# Side-chain replacements in a nanobody against a Vibrio target

The target was the hydrogen peroxide-inducible genes activator from Vibrio, possibly a single domain of it: MLPVLKQEYPDSNIDIVEEQSHVLVEMVHSGEIDTAVLAMPYPCDGLLTLEFWQEDFYWIALDGEANTKQTEITSQQLQETNLMLLKDGHCLKDHILDACRFSDDTNNQEYRATSLNTLIQMVMSGLGTTLVPEMAIKQLVTHYPVLSAIHLNEPSPHRRIALAFRPNYVDITTLQLLAKISKQSLMEH

The starting nanobody, numbered sequentially along its chain, was: QVQLVESGGGLVQPGGSLRLSCAASRSISNFQHMGWYRQAPGKERESVASHSRIDFTNYADSVKGRFTISRDNAKNTVYLQMNSLKPEDTAVYYCTTRERGADEYSWGQGTQVTVSS

In silico complex, binder last:
């Protein structure tokens, strides 16, 4: 996303901060940052949102695992697959649990699965399977051809991405442009 | 609810080719997921190919390397190119999609493909 912005709008000033969603929401409220990219739904009372992306989850498993011979998998089938999820505090985990209607019971694995890349390495090692967002699929299957990516057959979209901003933010045109560029970058990869 | 109309089915000899078309009543550029399923007599309906909004494609093992899913957003049409057809590909082929916010897939009425010597 950022490299595309710099190529098309080289005189733009963009400072990026990576934080947990609750910290980003507080920073938008305080004016420390102008906008935040959040996965929705998320509690951001008092802010406006501009949705720019919707996507589904895909099941990631080693080729040859059961259910990898089809293009869809249901949440009921996932219960048979040794599904591994990210640690608490990741928006991705919460949205996967919501889409599949699973309960959270992974608190004792906090340090072992704190990133998607670590989770994929665990899948590569045969420890289990996982779900990833659509935006991650092409890179994963290109880098790891032994993996299958199978669409989650649950109501779409599974995840929404939006810009959050204060109601009194005066430069709505810039936010709309940022949303457009971000959407185009996601479509192109 | 979107309407889907399949066409392009027919009778073909083993090793032959067919191209199926699925015309949609609304723009396909914003569909979250599009695909083809098939159902042979006496068998359960099975997925054949899928296409995401970001052009990620997936295929059932039985058709990999022989079938290609594609789309033309300007024509609101999804295609299935079927090459090297085998008798076991004989089935009714259904186009499907899931629109943003939909609880269920929308389905076409199907088109018959028969592969027979």
């Amino acid at each position: 996303m950022l490299p595309v912005l710099k190529q098309e709008y080289p005189d733009s000033n963009i400072d990026i901060v990576e934080e947990q969603s609750h910290v980003l929401v507080e920073m938008v409220h305080s004016g420390e940052i102008d906008t935040a990219v959040l996965a929705m739904p998320y509690p951001c009372d008092g802010l406006l949102t501009l949705e720019f992306w919707q996507e589904d989850f895909y099941w990631i498993a080693l080729d040859g695992e059961a259910n990898t011979k089809q293009t869809e998998i249901t949440s009921q089938q996932l219960q048979e697959t040794n599904l591994m999820l990210l640690k608490d505090g990741h928006c991705l985990k919460d949205h996967i649990l919501d889409a599949c209607r699973f309960s959270d019971d992974t608190n004792n694995q906090e340090y072992r699965a704190t990133s998607l890349n670590t989770l994929i390495q665990m899948v590569m090692s045969g420890l289990g399977t996982t779900l990833v967002p659509e935006m991650a699929i092409k890179q994963l299957v290109t880098h790891y051809p032994v993996l299958s990516a199978i669409h989650l057959n649950e109501p779409s979209p599974h995840r929404r991405i939006a810009l959050a901003f204060r109601p009194n933010y005066v430069d709505i045109t810039t936010l709309q442009l940022l949303a457009k560029i971000s959407k185009q970058s996601l479509m192109e990869h | 609810q979107v309407q889907l109309v399949e066409s392009g089915g027919g009778l073909v000899q083993p090793g032959g080719s067919l191209r199926l078309s699925c015309a949609a009543s609304r723009s396909i550029s914003n569909f979250q997921h599009m695909g083809w399923y098939r159902q042979a007599p006496g068998k359960e309906r099975e997925s054949v190919a899928s296409h995401s909004r970001i052009d990620f494609t997936n295929y059932a093992d039985s058709v990999k390397g022989r079938f290609t899913i594609s789309r033309d957003n300007a024509k609101n049409t999804v295609y299935l190119q079927m090459n090297s057809l085998k008798p076991e590909d004989t089935a009714v082929y259904y186009c499907t999609t899931r629109e943003r916010g939909a609880d269920e897939y929308s389905w076409g009425q199907g088109t018959q493909v028969t592969v027979s010597s």

All structures here were computed, and every binding outcome is a prediction from a modeled interface, not a measurement.

## The CDR2 core and CDR1

In the first candidate, Arg53→Lys/Phe56→Leu/Asp103→Ser, the predicted interaction suffered. In binder CDR2, Arg53 had rested against target Trp53 and Met187 and hydrogen-bonded to the target's Gln54 backbone. Binder Phe56 had covered target Tyr58, Ile137, Lys138, Val141 and Ala149, while Asp103 in CDR3 was peripheral. Smaller side chains may have filled these surfaces poorly, but no reliable complex emerged.

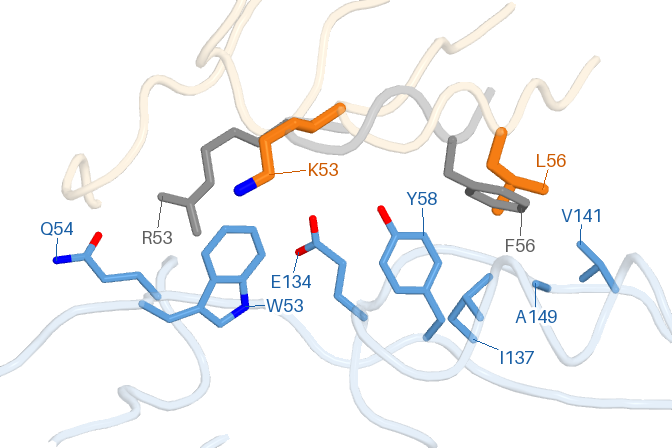
Phe56→Leu and Arg53→Lys near target Trp53, Tyr58 and Ile137, with old side chains gray, new ones orange and target residues blue. Dashes in these pictures mark polar contacts in a single prediction; the text goes by what most predictions agree on, which may be fewer bonds.

Relative to the working design, still the starting sequence, Gln32→Ile/His33→Phe was predicted to bind about the same. The binder shifted: CDR1 position 32 moved from target Ser156 to His151, and Phe33 lay against target Thr71 and Glu72 without histidine's hydrogen bond. New CDR2 contacts may have offset the losses. Neither replacement was kept.

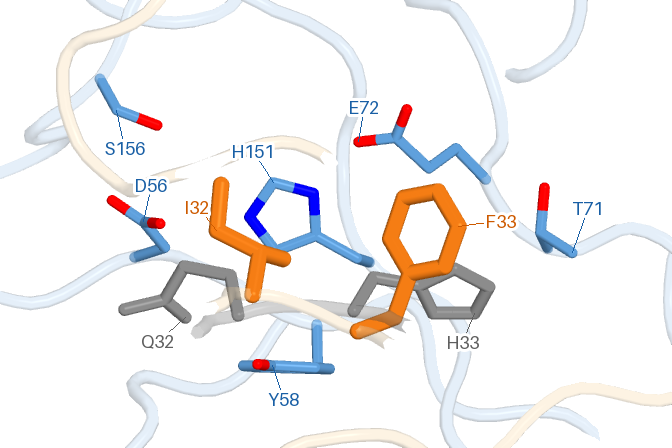
Gln32→Ile/His33→Phe near target Thr71, Glu72 and His151, with the old binder laid onto the new pose.

With His33→Phe/Arg100→Asn, the binder was predicted to hold the target more firmly. Phe33 packed against target Glu72 and His151, and binder framework Tyr37 now hydrogen-bonded to that glutamate, perhaps replacing histidine's bond. In CDR3, Asn100 met target Pro157, whereas arginine had leaned on target Gln54. Both replacements entered the working design.

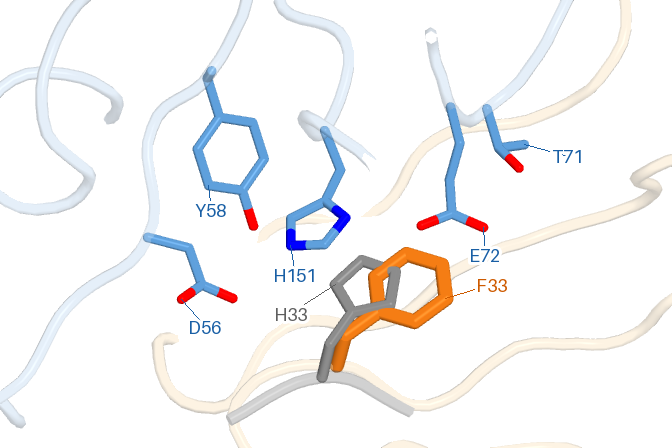
His33→Phe beside target Thr71, Glu72 and His151.

Predicted binding with Ile54→Asn/Tyr105→Asn held roughly level. In CDR2, Asn54 traded packing against target Glu134 and Lys138, and a backbone bond to the latter, for a hydrogen bond to the Glu134 backbone. In CDR3, Asn105 still bonded to target Glu72 but no longer to Asn153. Polar substitutes seemed tolerable, but were not adopted.

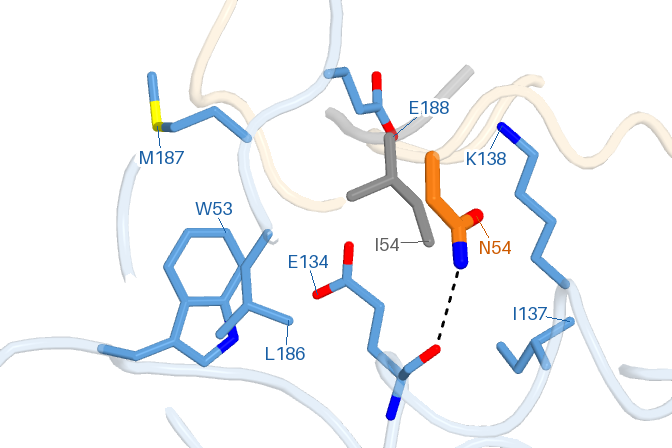
Ile54→Asn near target Trp53, Glu134, Ile137 and Lys138.

## Around target Glu134 and Gln54

After Ser52→His/Arg53→His, the binder showed a large loss in predicted affinity, and its placement became uncertain. In CDR2, Ser52 had only grazed target Tyr58 and Glu134, while Arg53 had by now formed a salt bridge with that glutamate. Histidine is shorter than arginine and mostly uncharged, so it probably could not substitute, and a ring at 52 may have added crowding.

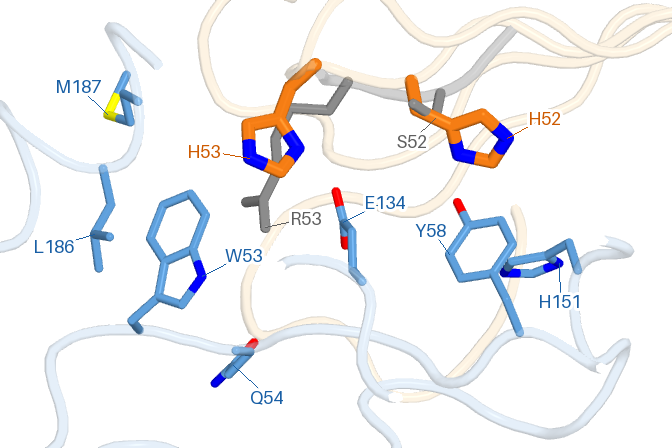
Ser52→His/Arg53→His near target Trp53, Tyr58 and Glu134.

The binder bearing Ser52→Ala/Asn100→Leu was predicted to engage the target less tightly than the working design. Ala52 made little contact, and Leu100 left target Pro157 for Gln54, whose amide leucine cannot hydrogen-bond. Binder Gln32 and Ile54 also lost their bonds to target Gln54 and Lys138, respectively.

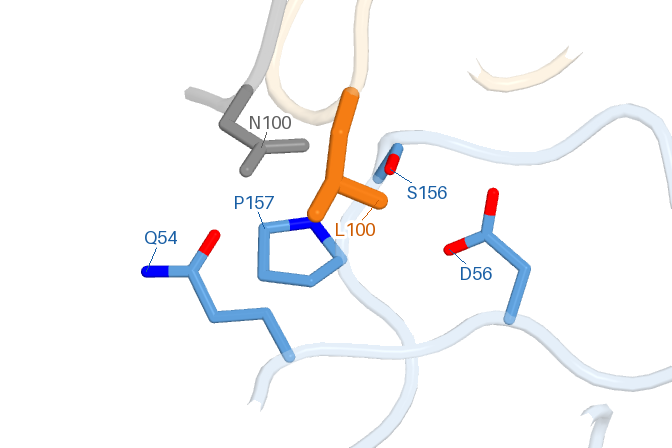
Asn100→Leu near target Gln54 and Pro157.

With Asn30→Glu/Gln32→Asn, the modeled interaction benefited. CDR1 position 30, previously without a steady partner, formed a salt bridge with target Lys183. Asn32 hydrogen-bonded to both target Gln54 and Asp56, where glutamine had bonded only to the Gln54 backbone. Complementary charge and a shorter amide plausibly suited this polar edge, and both were carried forward.

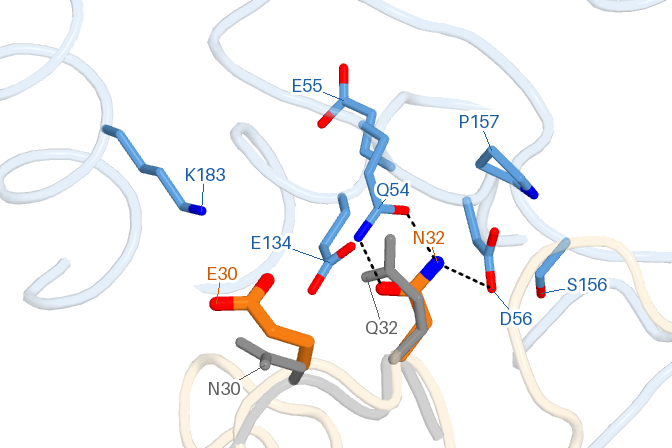
Asn30→Glu/Gln32→Asn near target Gln54, Asp56 and Lys183.

Compared with this new working design, Ser52→Ala/Ala102→Glu was predicted to bind worse. Neither position made much contact before or after, with CDR3 Glu102 merely skimming target Pro155 and Ser156. The cost may have been indirect, as binder Asn32 and Ile54 lost hydrogen bonds to target Gln54 and Lys138, respectively.

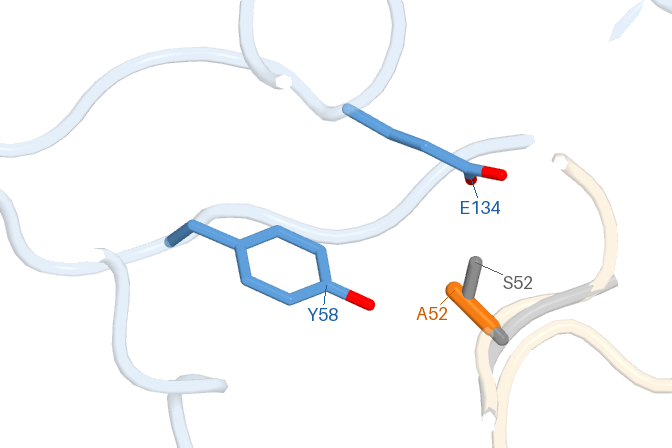
Ser52→Ala beside target Tyr58 and Glu134.

With Asn32→Gln/Phe33→His/Asn100→Arg, which restored three starting residues, the modeled grip was far weaker. Gln32 gave up the bonds to target Gln54 and Asp56 and lay against Ser156. His33 regained its bond to target Glu72 while binder Tyr37 lost its own. Arg100 kept a bond to target Gln54 but left Pro157, and binder Arg53 lost its salt bridge.

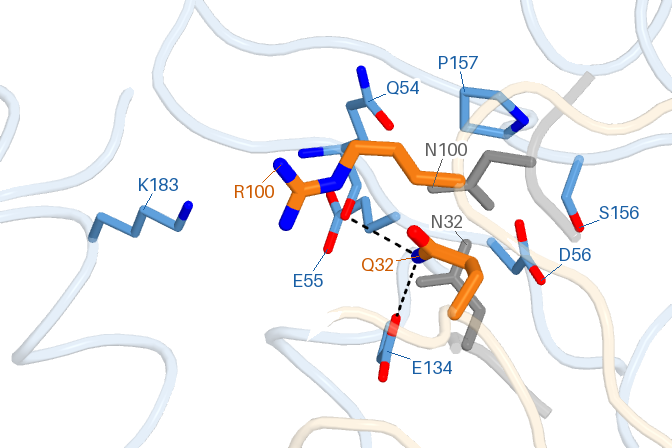
Asn32→Gln and Asn100→Arg near target Gln54, Asp56, Ser156 and Pro157.

## The CDR3 loop and the CDR2 tip

Predicted binding with Asp55→Tyr/Arg98→Ile/Asn100→Phe worsened sharply, leaving no dependable model. Binder Asp55 had only brushed target Lys138, but Arg98 had hydrogen-bonded to target Asn153 and the Glu154 backbone, and Asn100 to target Gln54. Isoleucine and phenylalanine side chains cannot make those bonds, a likely part of the loss.

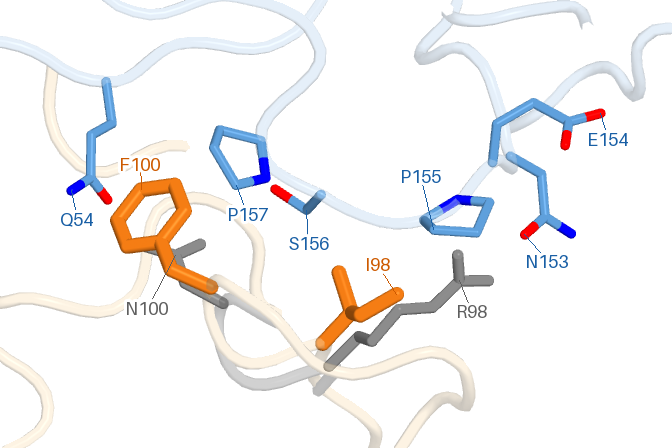
Arg98→Ile and Asn100→Phe near target Gln54, Asn153, Glu154 and Pro157.

After Asn32→Lys/Arg53→Asn, the binder's expected affinity fell below the working design's. Lys32 lay against target Asp56 without hydrogen-bonding to it, although it bonded to the target's Gln54 backbone. Asn53 scarcely reached target Glu134 and Met187, suggesting that it was too short to reproduce arginine's packing, besides lacking its charge.

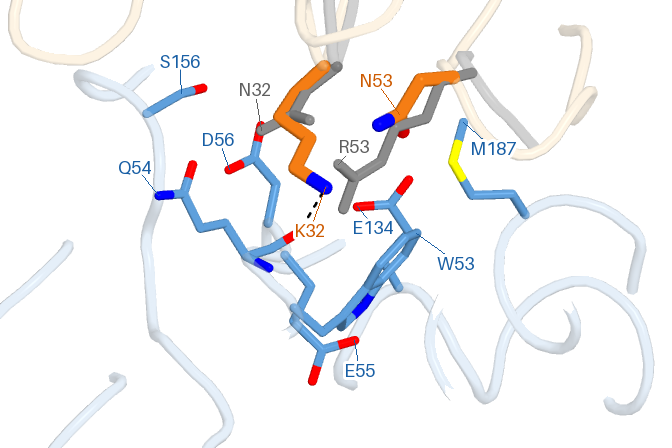
Asn32→Lys/Arg53→Asn near target Trp53, Asp56, Glu134 and Met187.

The binder bearing Ile54→Arg/Phe56→Lys was predicted to engage far less tightly, and could not be placed with confidence. Binder Ile54 and Phe56 had covered a largely hydrophobic surface including target Trp53, Tyr58, Ile137 and Val141. Two positive charges there, beside target Lys138, would probably be costly to bury.

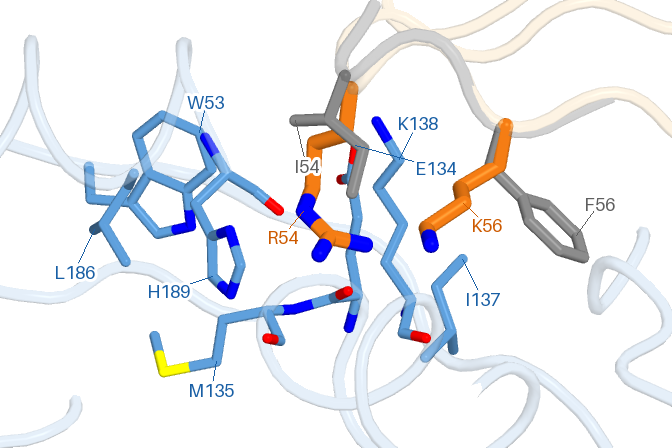
Ile54→Arg/Phe56→Lys laid onto the earlier design's pose, near target Trp53, Ile137 and Lys138.

The computed interaction of the Arg53→Tyr/Asn58→Arg candidate suffered greatly, again without a convincing complex. Tyrosine removed the charge that had paired with target Glu134. CDR2 Asn58 had touched target Thr71 and bonded to the Ala149 backbone, a short link that arginine may have been too long to make.

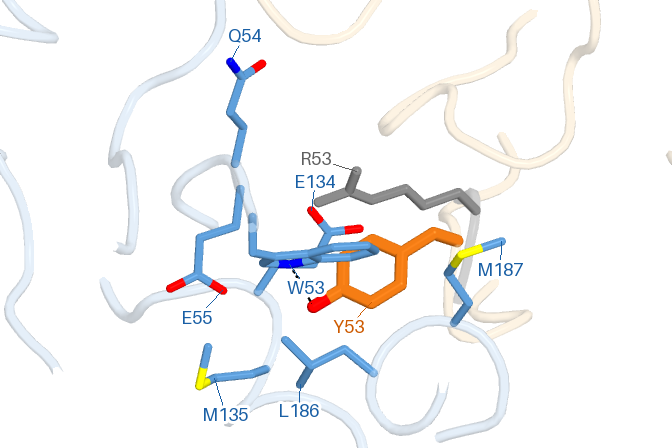
Arg53→Tyr near target Trp53, Gln54, Glu134 and Met187.

## Positions 52 and 33 and their surroundings

Relative to the working design, Ser52→Phe/Asp55→Thr was expected to bind far worse. Both positions gained contacts: Phe52 packed against target Thr71, Glu72 and His151, and Thr55 bonded to target Glu134. However, the binder shifted, perhaps to accommodate the ring, and lost both the Glu30 salt bridge and the Asn32 hydrogen bonds.

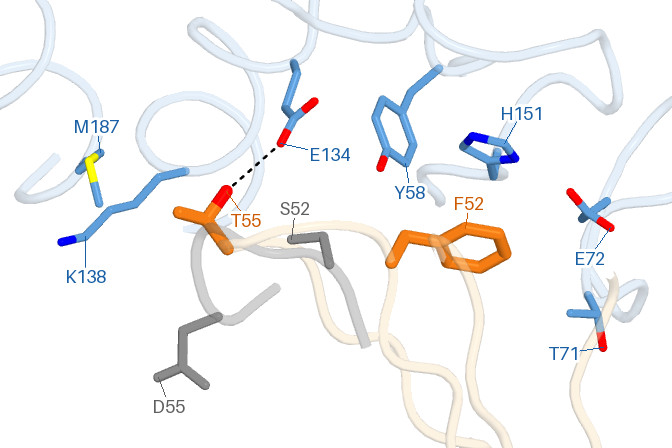
Ser52→Phe/Asp55→Thr near target Thr71, Glu72, Glu134 and His151.

With Asn32→Gln/Phe33→His, the binder was predicted to hold the target less firmly. Gln32 touched target Asp56 but lacked asparagine's hydrogen bonds. His33 again bonded to target Glu72 as binder Tyr37 let go, and binder Glu30 lost its salt bridge. The earlier candidate that also restored Arg100 had fared worse still, suggesting that asparagine was preferable there.

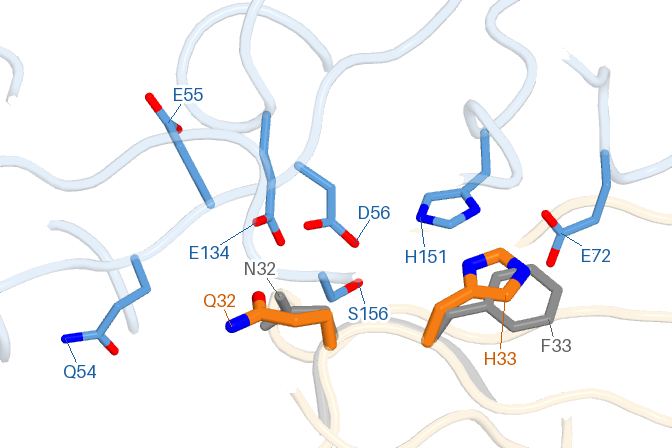
Asn32→Gln/Phe33→His near target Gln54, Asp56, Glu72 and His151.

Modeled binding with Phe33→Leu/Gly101→Ser worsened greatly. Leu33 kept contact with target His151 but not Glu72. In CDR3, Gly101 had made a backbone-to-backbone hydrogen bond with target Ser156, which serine lost. That bond may have needed a conformation that glycine adopts more easily, although the two effects could not be separated.

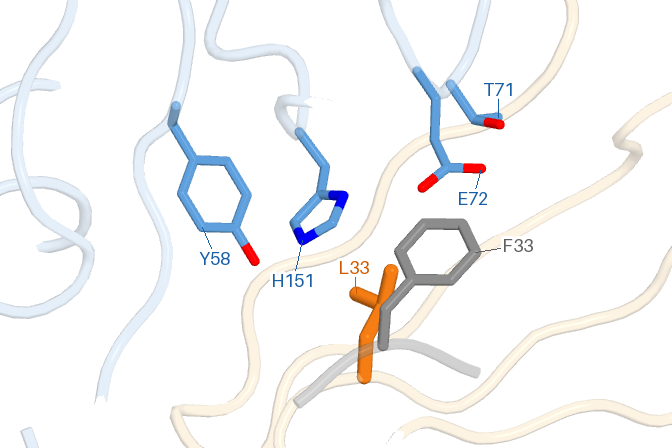
Phe33→Leu near target Glu72 and His151.

After Ser52→Leu/Asp55→Thr, the binder showed a steep drop in predicted affinity and had no trustworthy placement. Both original residues had made only glancing contact. Histidine, phenylalanine and leucine at binder position 52 had now all accompanied large losses, hinting at limited room, though Thr55 could have contributed in two of those candidates.

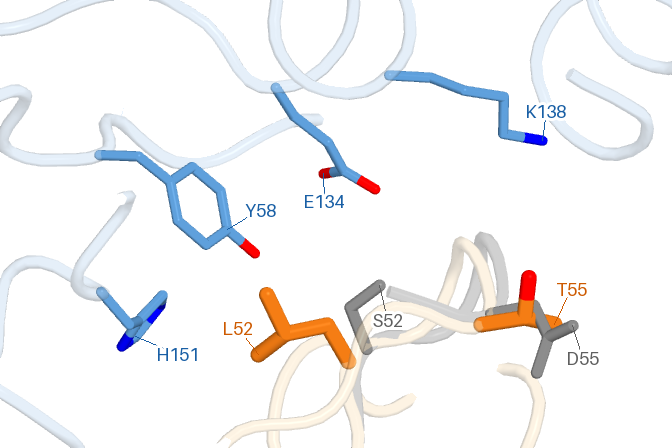
Ser52→Leu/Asp55→Thr near target Tyr58, Glu134 and Lys138.

The binder bearing Ser52→Ala/Tyr59→Glu/Glu104→Asp was predicted to engage more tightly than the working design, and all three replacements were kept. Direct contacts did not explain this: CDR2 Ala52 and Glu59 remained marginal, and CDR3 position 104 still had no steady partner. The backbones of binder Arg53 and Ile54 gained bonds to target Glu134, and that of binder Asp55 to target Lys138, while the Arg53 salt bridge and two other hydrogen bonds disappeared. CDR2 may have settled differently, but Ala52 had also appeared in two candidates predicted to be weaker and could not be credited alone.

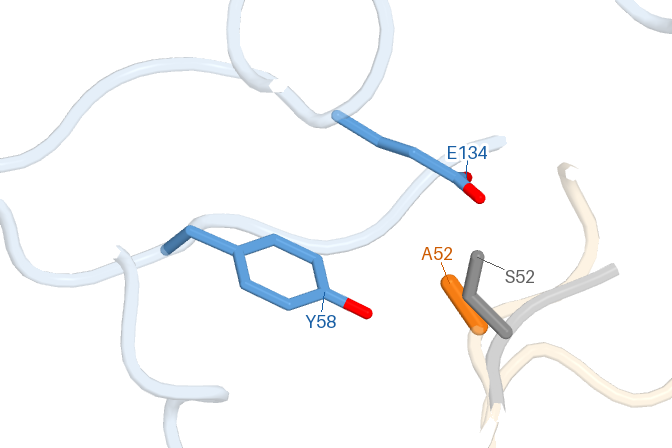
Ser52→Ala next to target Tyr58 and Glu134.

## The whole interface

The best design carried Asn30→Glu/Gln32→Asn/His33→Phe/Ser52→Ala/Tyr59→Glu/Arg100→Asn/Glu104→Asp. It was predicted to bind far better than the starting nanobody, with moderate confidence in the modeled interface.

Its sequence was: QVQLVESGGGLVQPGGSLRLSCAASRSISEFNFMGWYRQAPGKERESVASHARIDFTNEADSVKGRFTISRDNAKNTVYLQMNSLKPEDTAVYYCTTRENGADDYSWGQGTQVTVSS

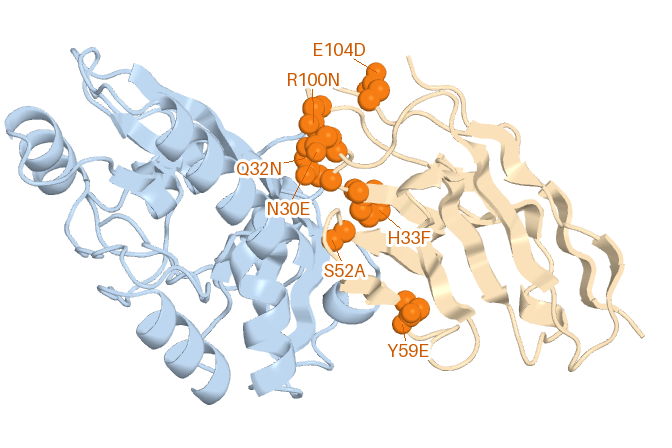
The final complex, with the target pale blue, the binder pale orange and side chains that differ from the start as orange spheres.

The predictions favored a CDR2 anchor, with binder Phe56 covering target Tyr58, Ile137, Val141 and Ala149, and binder Arg53 reaching along target Trp53, Gln54 and Met187. They favored a small residue at binder position 52 and a short amide at 58, while 54 accepted isoleucine or asparagine.

In CDR1, they favored an acid at 30 facing target Lys183, a short amide at 32 for target Gln54 and Asp56, and phenylalanine at 33 against target Glu72 and His151. In CDR3, they favored keeping Arg98 and Gly101 for the target loop from Asn153 to Ser156, with asparagine at 100 beside target Pro157.

The predictions argued against bulk at binder position 52, replacing Arg53, positive charges at 54 and 56, hydrophobic residues at 98 and 100, and new contacts that displaced the CDR1 bonds. Because every candidate combined replacements, these preferences remain inferences.